# Substitutions in a minibinder against a putative endonuclease

The target was a putative endonuclease.

Target sequence: MPKDINKEKHFVYIVECRDGTFYTGYTTDVERRLEEHNSGEGAKYTRGRYPVELRYKESFGSRSSAQKKEYKIKQLSRREKEELIDSN

Starting binder sequence: QLSEEEFDEIFDDVSDLINENPEFKEEGEAILYKMIAVGDYKEMSDEVKAEYDRLRELVERKLAQ

This is the structural model for those sequences.
């Protein structure tokens, strides 16, 4: 089945920060985003909490679906995030 | 026009505001859902940006009390 050329990958991810807390974000390029976090040029939350380590990644066909999931994950408790990470 | 980084920073900021200030959940979610609906950070309207700026001002006023 032909795939649309506009189908680019959109990711929601969870990283574990240096202090053990989790940060959830969105990106189209997970490796690039991790490098940004680990150079101290990532999100406001992760600046001062690097290095970070990837714990979860989920792909989506659109920014909209990815960011909807991003918000849902940001609302989860620590335990619920751990469950999501462990089920992956 | 917002950069992708600025768009994502606004999304993070509103999400954190809601978690820390549940009384602003409806207003904050309205902003987030509009941002989700545009699908492209380049298409974010001046109206949504103004809604965000107003939310920031309201929260700052509350915290200054």
């Amino acid at each position: 089945m032909p795939k649309d050329i506009n189908k680019e990958k959109h990711f929601v991810y969870i990283v574990e920060c240096r202090d053990g807390t989790f940060y959830t974000g969105y990106t189209t390029d997970v490796e690039r985003r991790l490098e940004e976090h680990n150079s101290g040029e990532g999100a406001k939350y992760t600046r001062g909490r690097y290095p970070v380590e990837l714990r979860y990644k989920e792909s989506f066909g659109s920014r909209s679906s990815a960011q909807k999931k991003e918000y849902k994950i940001k609302q989860l408790s620590r335990r619920e995030k751990e469950e999501l990470i462990d089920s992956n | 026009q917002l950069s992708e980084e600025e768009f994502d920073e606004i999304f993070d900021d509103v999400s954190d505001l809601i978690n820390e200030n549940p009384e602003f959940k409806e207003e904050g979610e309205a902003i987030l859902y509009k941002m989700i609906a545009v699908g492209d950070y380049k298409e974010m309207s001046d109206e949504v940006k103004a809604e965000y700026d107003r939310l920031r001002e309201l929260v700052e006023r509350k915290l200054a009390q």

Nothing here was measured; all structures and outcomes are computed predictions.

## Round 1: G28A/I36L

The binder was modified through G28A/I36L, and its predicted affinity for the target fell. In the binder's second helix, I36 had rested against target S64, Q67 and K68 and made a backbone hydrogen bond to S64. Leucine kept only the packing with Q67 and K68. Binder position 28 had no stable target contact with either side chain, although an indirect effect could not be excluded. The starting design was retained.

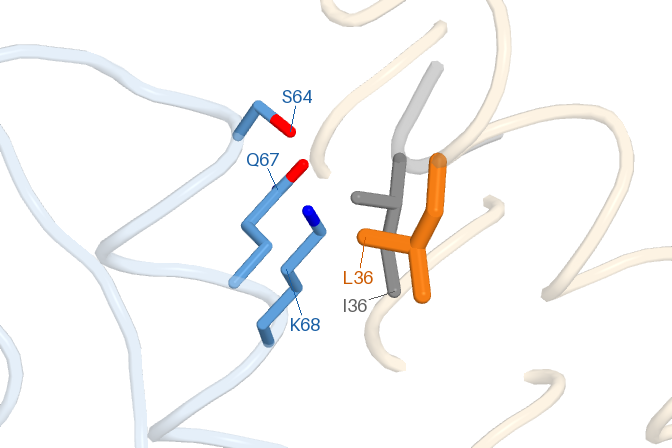
I36L beside target S64, Q67 and K68, with the old side chain in gray, the new one in orange and target residues in blue. Dashes in these pictures mark polar contacts in a single prediction; only those that persist from model to model count as bonds in the text.

## Round 2: D12S/G39A

The D12S/G39A variant was built from the starting design and was predicted to be the stronger binder. In the first helix, D12 had formed a salt bridge with target K74 but lay near the negative charge of target E70. Serine hydrogen-bonded to both and kept the bond to target Y23, probably relieving repulsion.

In the second helix, A39 settled against target R63 and S64, which glycine had only grazed. Binder D40 gained hydrogen bonds to their backbone, and binder D16 formed a salt bridge with target K74. Both substitutions were carried forward, their separate contributions unknown.

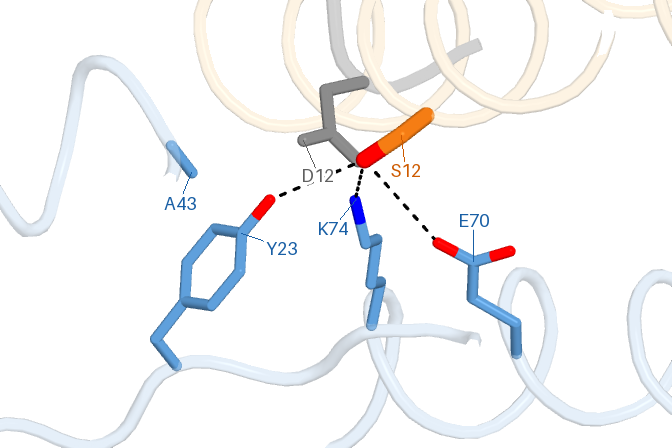
D12S with target Y23, A43, E70 and K74.

## Round 3: F7L/S12R

The binder bearing F7L/S12R was predicted to underperform the best design so far by a wide margin. In the first helix, F7 had lain against target R63, a contact that leucine did not sustain. R12 gave up serine's hydrogen bonds to target Y23, E70 and K74 and brought a positive charge near target R33. Lost contacts and repulsion may both have contributed, and the pair was discarded.

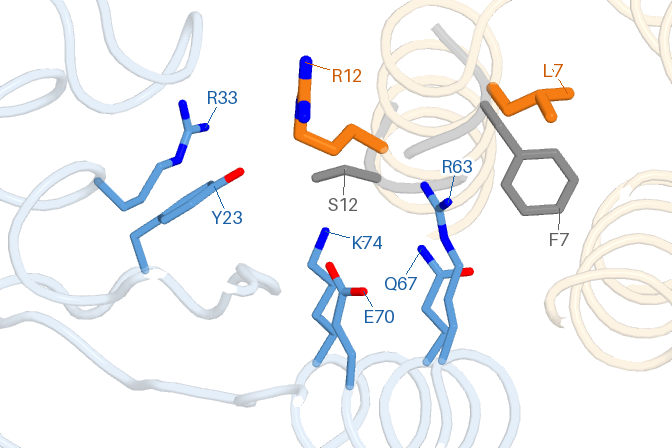
S12R and F7L with target Y23, R33, R63, Q67, E70 and K74.

## Round 4: N19V

When the binder was altered through N19V, its computed affinity rose. Asparagine at this first-helix position had only brushed target K74 and Q75, whereas valine packed against both. Lysine and glutamine have hydrocarbon stretches beneath their polar tips, which plausibly suited a compact nonpolar neighbor. As the only change, N19V accounted for the gain and was carried forward.

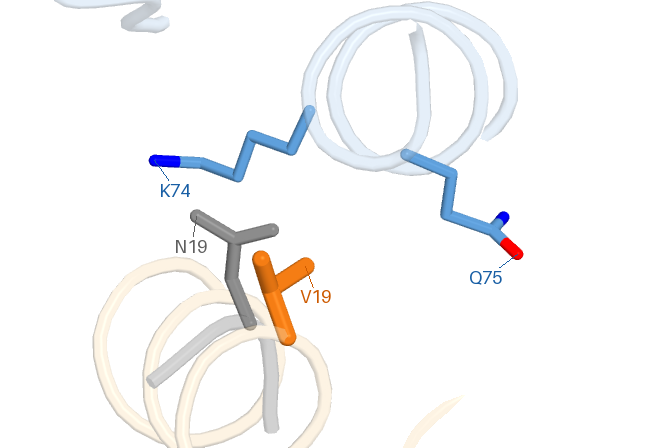
N19V with target K74 and Q75.

## Round 5: S12H/E29D

Built from the best design so far, the S12H/E29D variant was modelled as a much weaker binder. H12 kept serine's hydrogen bond to target E70 and added bonding and packing with target K74. Binder S15 and V19, however, lost their packing with that lysine, suggesting that the larger ring disturbed its position. In the second helix, the shorter D29 still hydrogen-bonded to target Y71 but no longer lay against it. Neither substitution was kept.

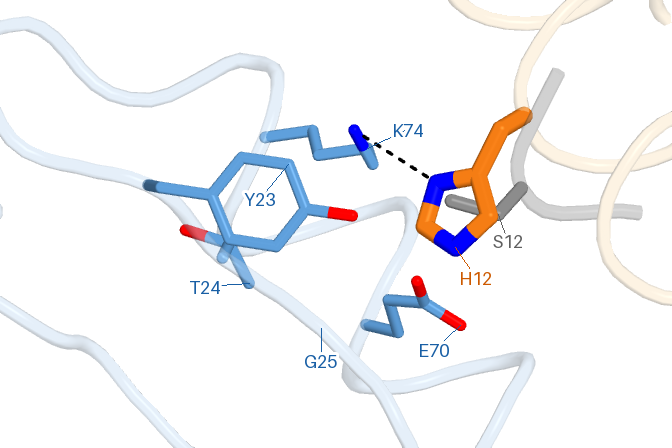
S12H with target Y23, T24, G25, E70 and K74.

## Round 6: L32F/A39L

The binder carrying L32F/A39L fell far short of the best design so far in predicted affinity. Both second-helix positions kept their partners, F32 meeting target Y71 and L39 meeting target R63 and S64. Binder D40, however, lost its hydrogen bonds to the target backbone, and binder V19 lost its packing with target Q75. Leucine's bulk may have held the neighboring D40 away from the target. The pair was dropped.

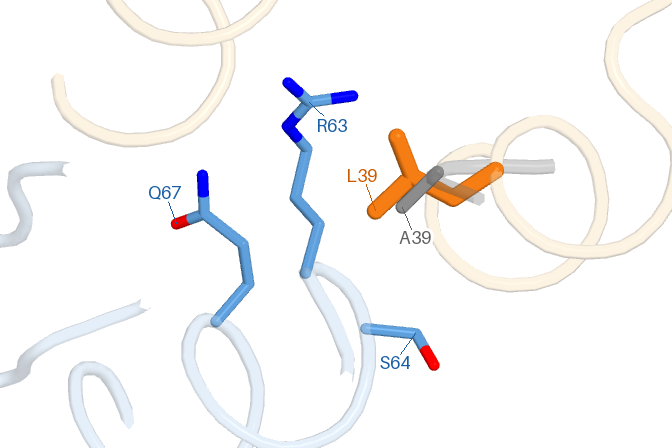
A39L with target R63, S64 and Q67.

## Round 7: G28A/A39V

Modifying the binder through G28A/A39V lowered its expected affinity. Position 28 again had no lasting target contact, while V39 only skimmed target R63 and the binder shifted on the target. Binder M35 and V38 gained backbone hydrogen bonds to R63, but that arginine lost its salt bridges with binder E4 and D8 and its backbone bond with binder D40. The branched valine may have fitted poorly into alanine's space. Neither change was retained.

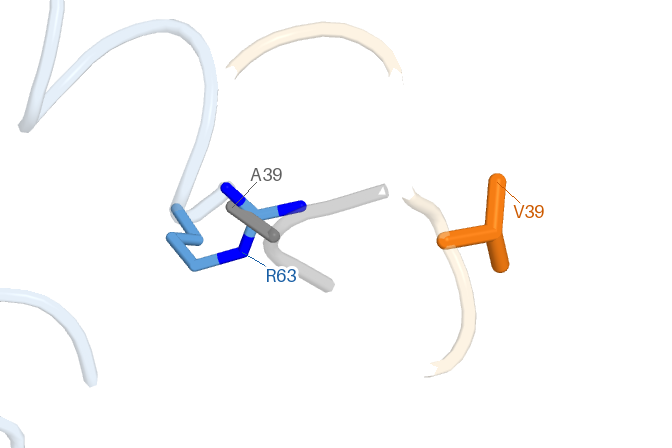
A39V with target R63, the old binder superimposed on the new pose.

## Round 8: F11Y/S15F

The F11Y/S15F variant, derived from the best design so far, was by far the weaker binder in the predictions. In the first helix, F11 had nestled among target Q67, E70 and Y71, and S15 had touched target K74. The variant could not be placed reliably on the target, so its contacts offered no explanation. Crowding by the added hydroxyl or the new ring was one possibility. Both substitutions were discarded.

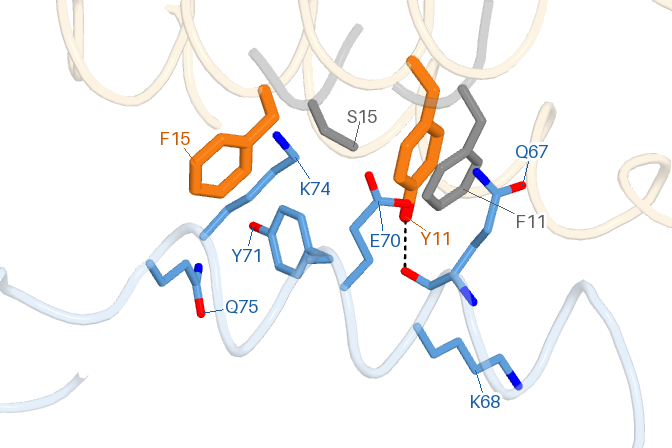
F11Y and S15F with target Q67, K68, E70, Y71, K74 and Q75.

## Round 9: S15V/D40E

The binder bearing S15V/D40E greatly underperformed the best design so far in computed affinity. V15 kept the contact with target K74 and added target Y71, while E40, in the second helix, reproduced aspartate's hydrogen bonds to target R63 and S64. The contacts did not explain the decline. A longer, more flexible glutamate may have been costlier to hold in place, but its effect was not isolated. The pair was set aside.

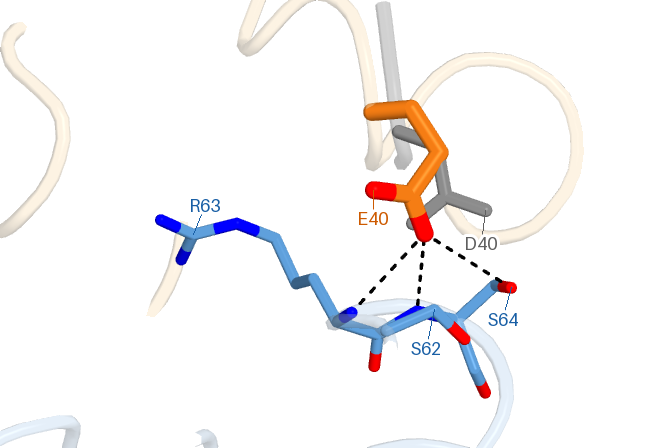
D40E with target S62, R63 and S64.

## Round 10: L32F/K42E

The binder was changed through L32F/K42E, and its modelled affinity declined. F32 contacted target Y71, as leucine had. In a binder loop, K42E removed a positive charge near target R63, but glutamate found no stable partner on the target. As in round 6, which also included L32F, binder V19 lost its packing with target Q75, hinting that the larger ring disturbed the fit around Y71. Neither substitution was kept.

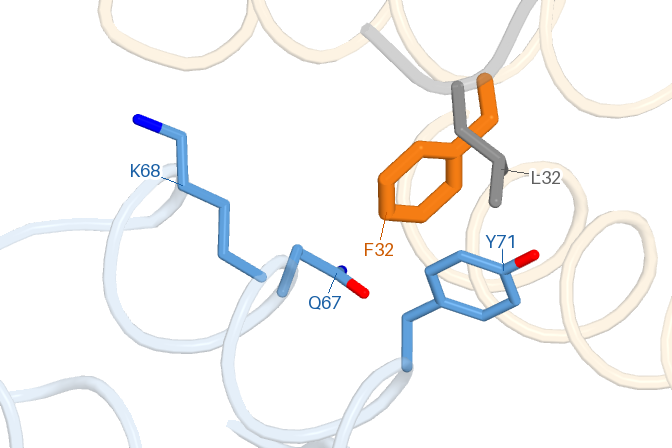
L32F with target Q67, K68 and Y71.

## Round 11: D8V/V19Y

The D8V/V19Y variant was made from the best design so far and was predicted to bind much more weakly. In the first helix, V8 still touched target Y26 but could not replace aspartate's salt bridge to target R63 or hydrogen bond to target Q67. Y19 kept contact with target Q75 but not K74, and binder S12 lost its bond to target E70. Either substitution could have been costly, and both were dropped.

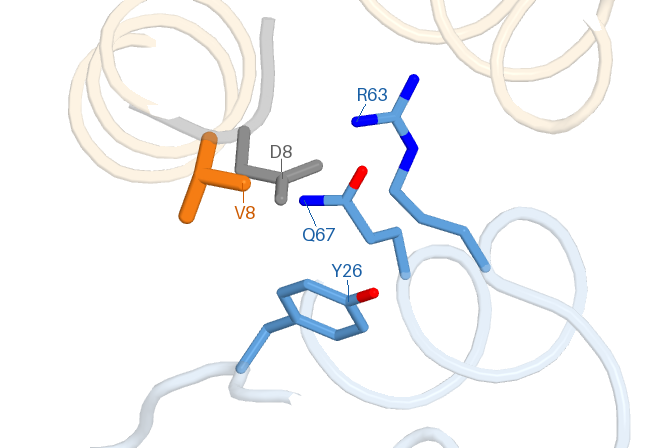
D8V with target Y26, R63 and Q67.

## Round 12: E29R/A39V

The binder bearing E29R/A39V was predicted to perform about like the best design so far. R29 lay against target Y71 without glutamate's hydrogen bond. V39 again made only glancing contact with target R63, which, as in round 7, traded its bonds with binder E4, D8 and D40 for bonds to the backbone of binder M35 and V38. The contacts left unclear why this pair was tolerated when G28A/A39V was not. It was not carried forward.

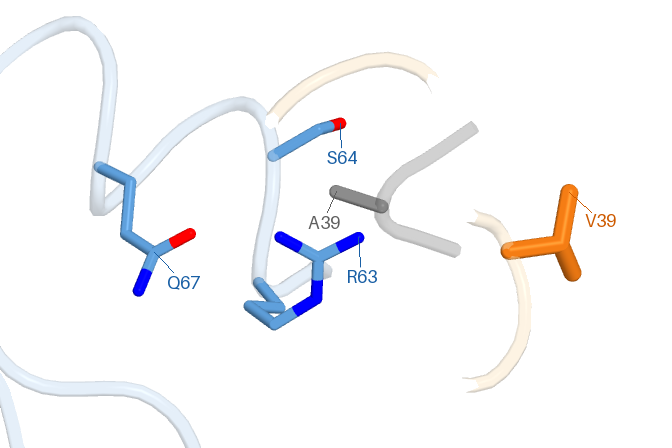
A39V with target R63, S64 and Q67.

## Round 13: Y33N/M44Y

With the binder modified through Y33N/M44Y, predicted affinity increased. In a binder loop, M44 had made no persistent target contact, whereas Y44 hydrogen-bonded to target R63. Binder S15 also gained packing with target Y71. Position 33, in the binder's second helix, had no stable target contact before or after. Tyrosine's reach and polar tip offered a plausible explanation, although neither substitution was tested alone. Both were carried forward.

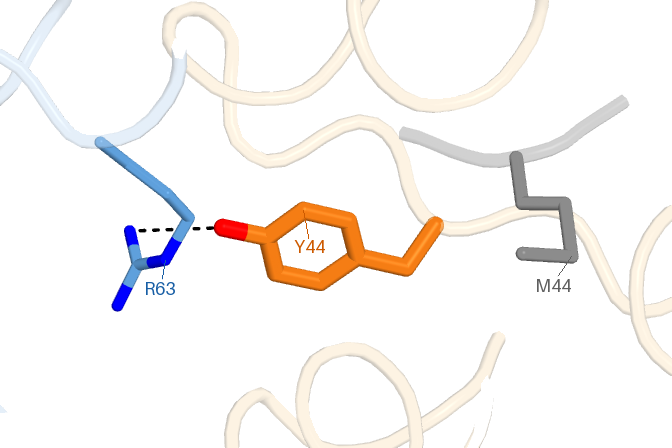
M44Y with target R63.

## Round 14: I18A

The I18A variant was built from the best design so far and was modelled as neither clearly stronger nor weaker. Alanine at this first-helix position still touched target Y71. Binder V19 gained contact with that tyrosine, while binder F11 exchanged it for target E70. Isoleucine's bulk therefore appeared dispensable, perhaps because its neighbors adjusted. I18 was retained.

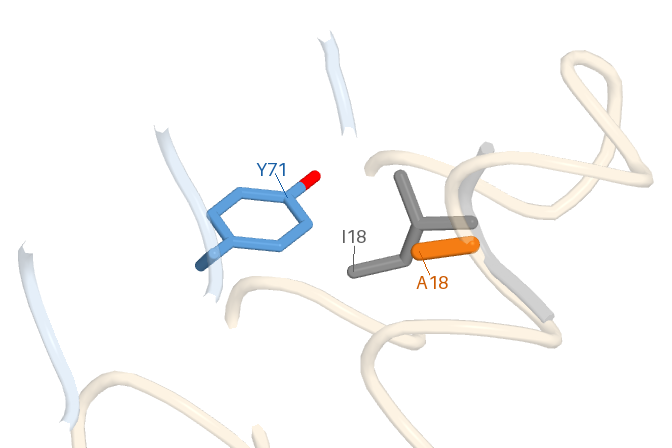
I18A with target Y71.

## Round 15: S12R/A39Q

The binder carrying S12R/A39Q underperformed the best design so far in the predictions. R12 lost serine's hydrogen bonds to target E70 and K74 and again approached the like-charged target R33. Q39 did not maintain alanine's packing with target R63 and S64, and binder D40 lost its bond to the R63 backbone. Both sites seemed ill suited to these long side chains, and the pair was discarded.

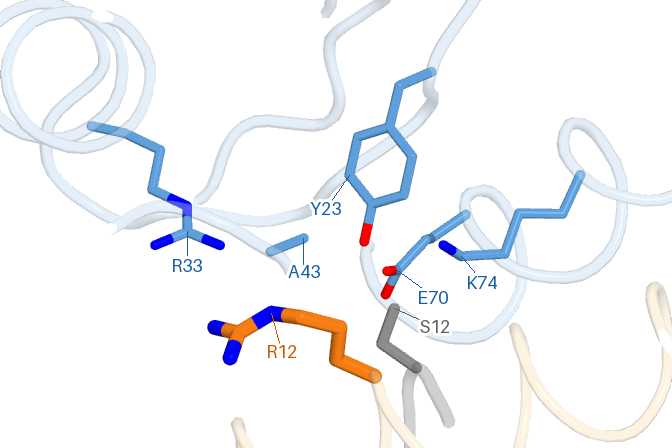
S12R with target Y23, R33, A43, E70 and K74.

## Round 16: S15N/D40S

The binder was modified through S15N/D40S, and its computed affinity fell sharply. N15 preserved contact with target Y71 and K74, but nearby binder S12 lost its hydrogen bonds to target E70 and K74. S40 still bonded to target S64 but no longer to the backbone of target R63. Those residues begin a target helix, whose exposed backbone amides were probably better served by aspartate than by the shorter, neutral serine. Neither substitution was tested alone or kept.

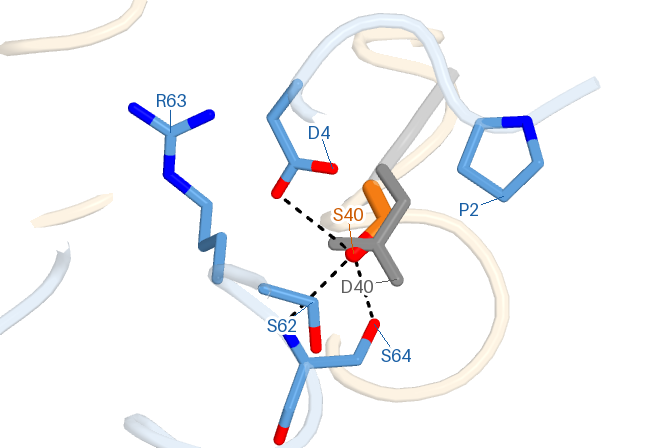
D40S with target P2, D4, S62, R63 and S64.

## The final design and the target's preferences

The best design overall combined D12S/N19V/Y33N/G39A/M44Y. It was predicted to bind far more strongly than the starting design, and its interface was modelled with confidence.

Final binder sequence: QLSEEEFDEIFSDVSDLIVENPEFKEEGEAILNKMIAVADYKEYSDEVKAEYDRLRELVERKLAQ

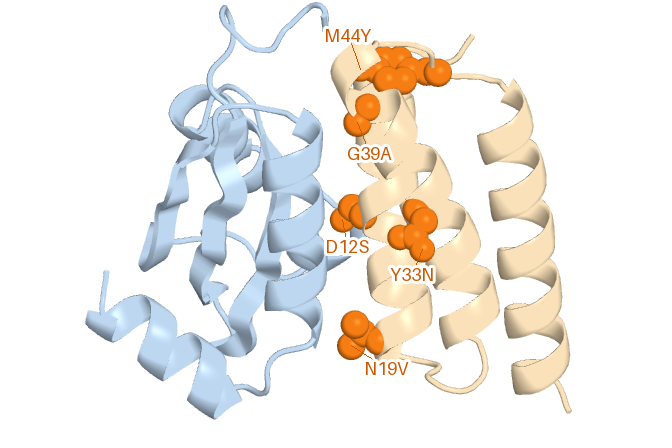
The final complex, with the target in pale blue, the binder in pale orange and side chains that differ from the start as orange spheres.

The predictions favored a binder that covered the target helix from R63 to Q75, although paired substitutions left most single-position preferences tentative. Around target R63, they favored acidic binder residues at 4 and 8, an aromatic ring at 7 and a hydrogen-bonding tyrosine at 44. Alanine at binder position 39 supplied close packing, and aspartate at 40 bonded to the backbone of target R63 and S64.

Along the middle of that helix, binder F11, L32 and I36 provided nonpolar packing across target Q67, K68 and Y71. Binder E29 hydrogen-bonded to Y71, though arginine there was tolerated alongside A39V, and position 18 accepted alanine. Around target E70, K74 and Q75, the predictions favored small neutral serines at binder positions 12 and 15, an acid at 16 and a compact nonpolar valine at 19.

Changes to avoid, judging by the pairs predicted to weaken binding, included charge or bulk at binder position 12, larger residues at 15, phenylalanine at 32 and replacement of F7, D8, F11 or D40. No variant with a residue larger than alanine at binder position 39 improved predicted affinity.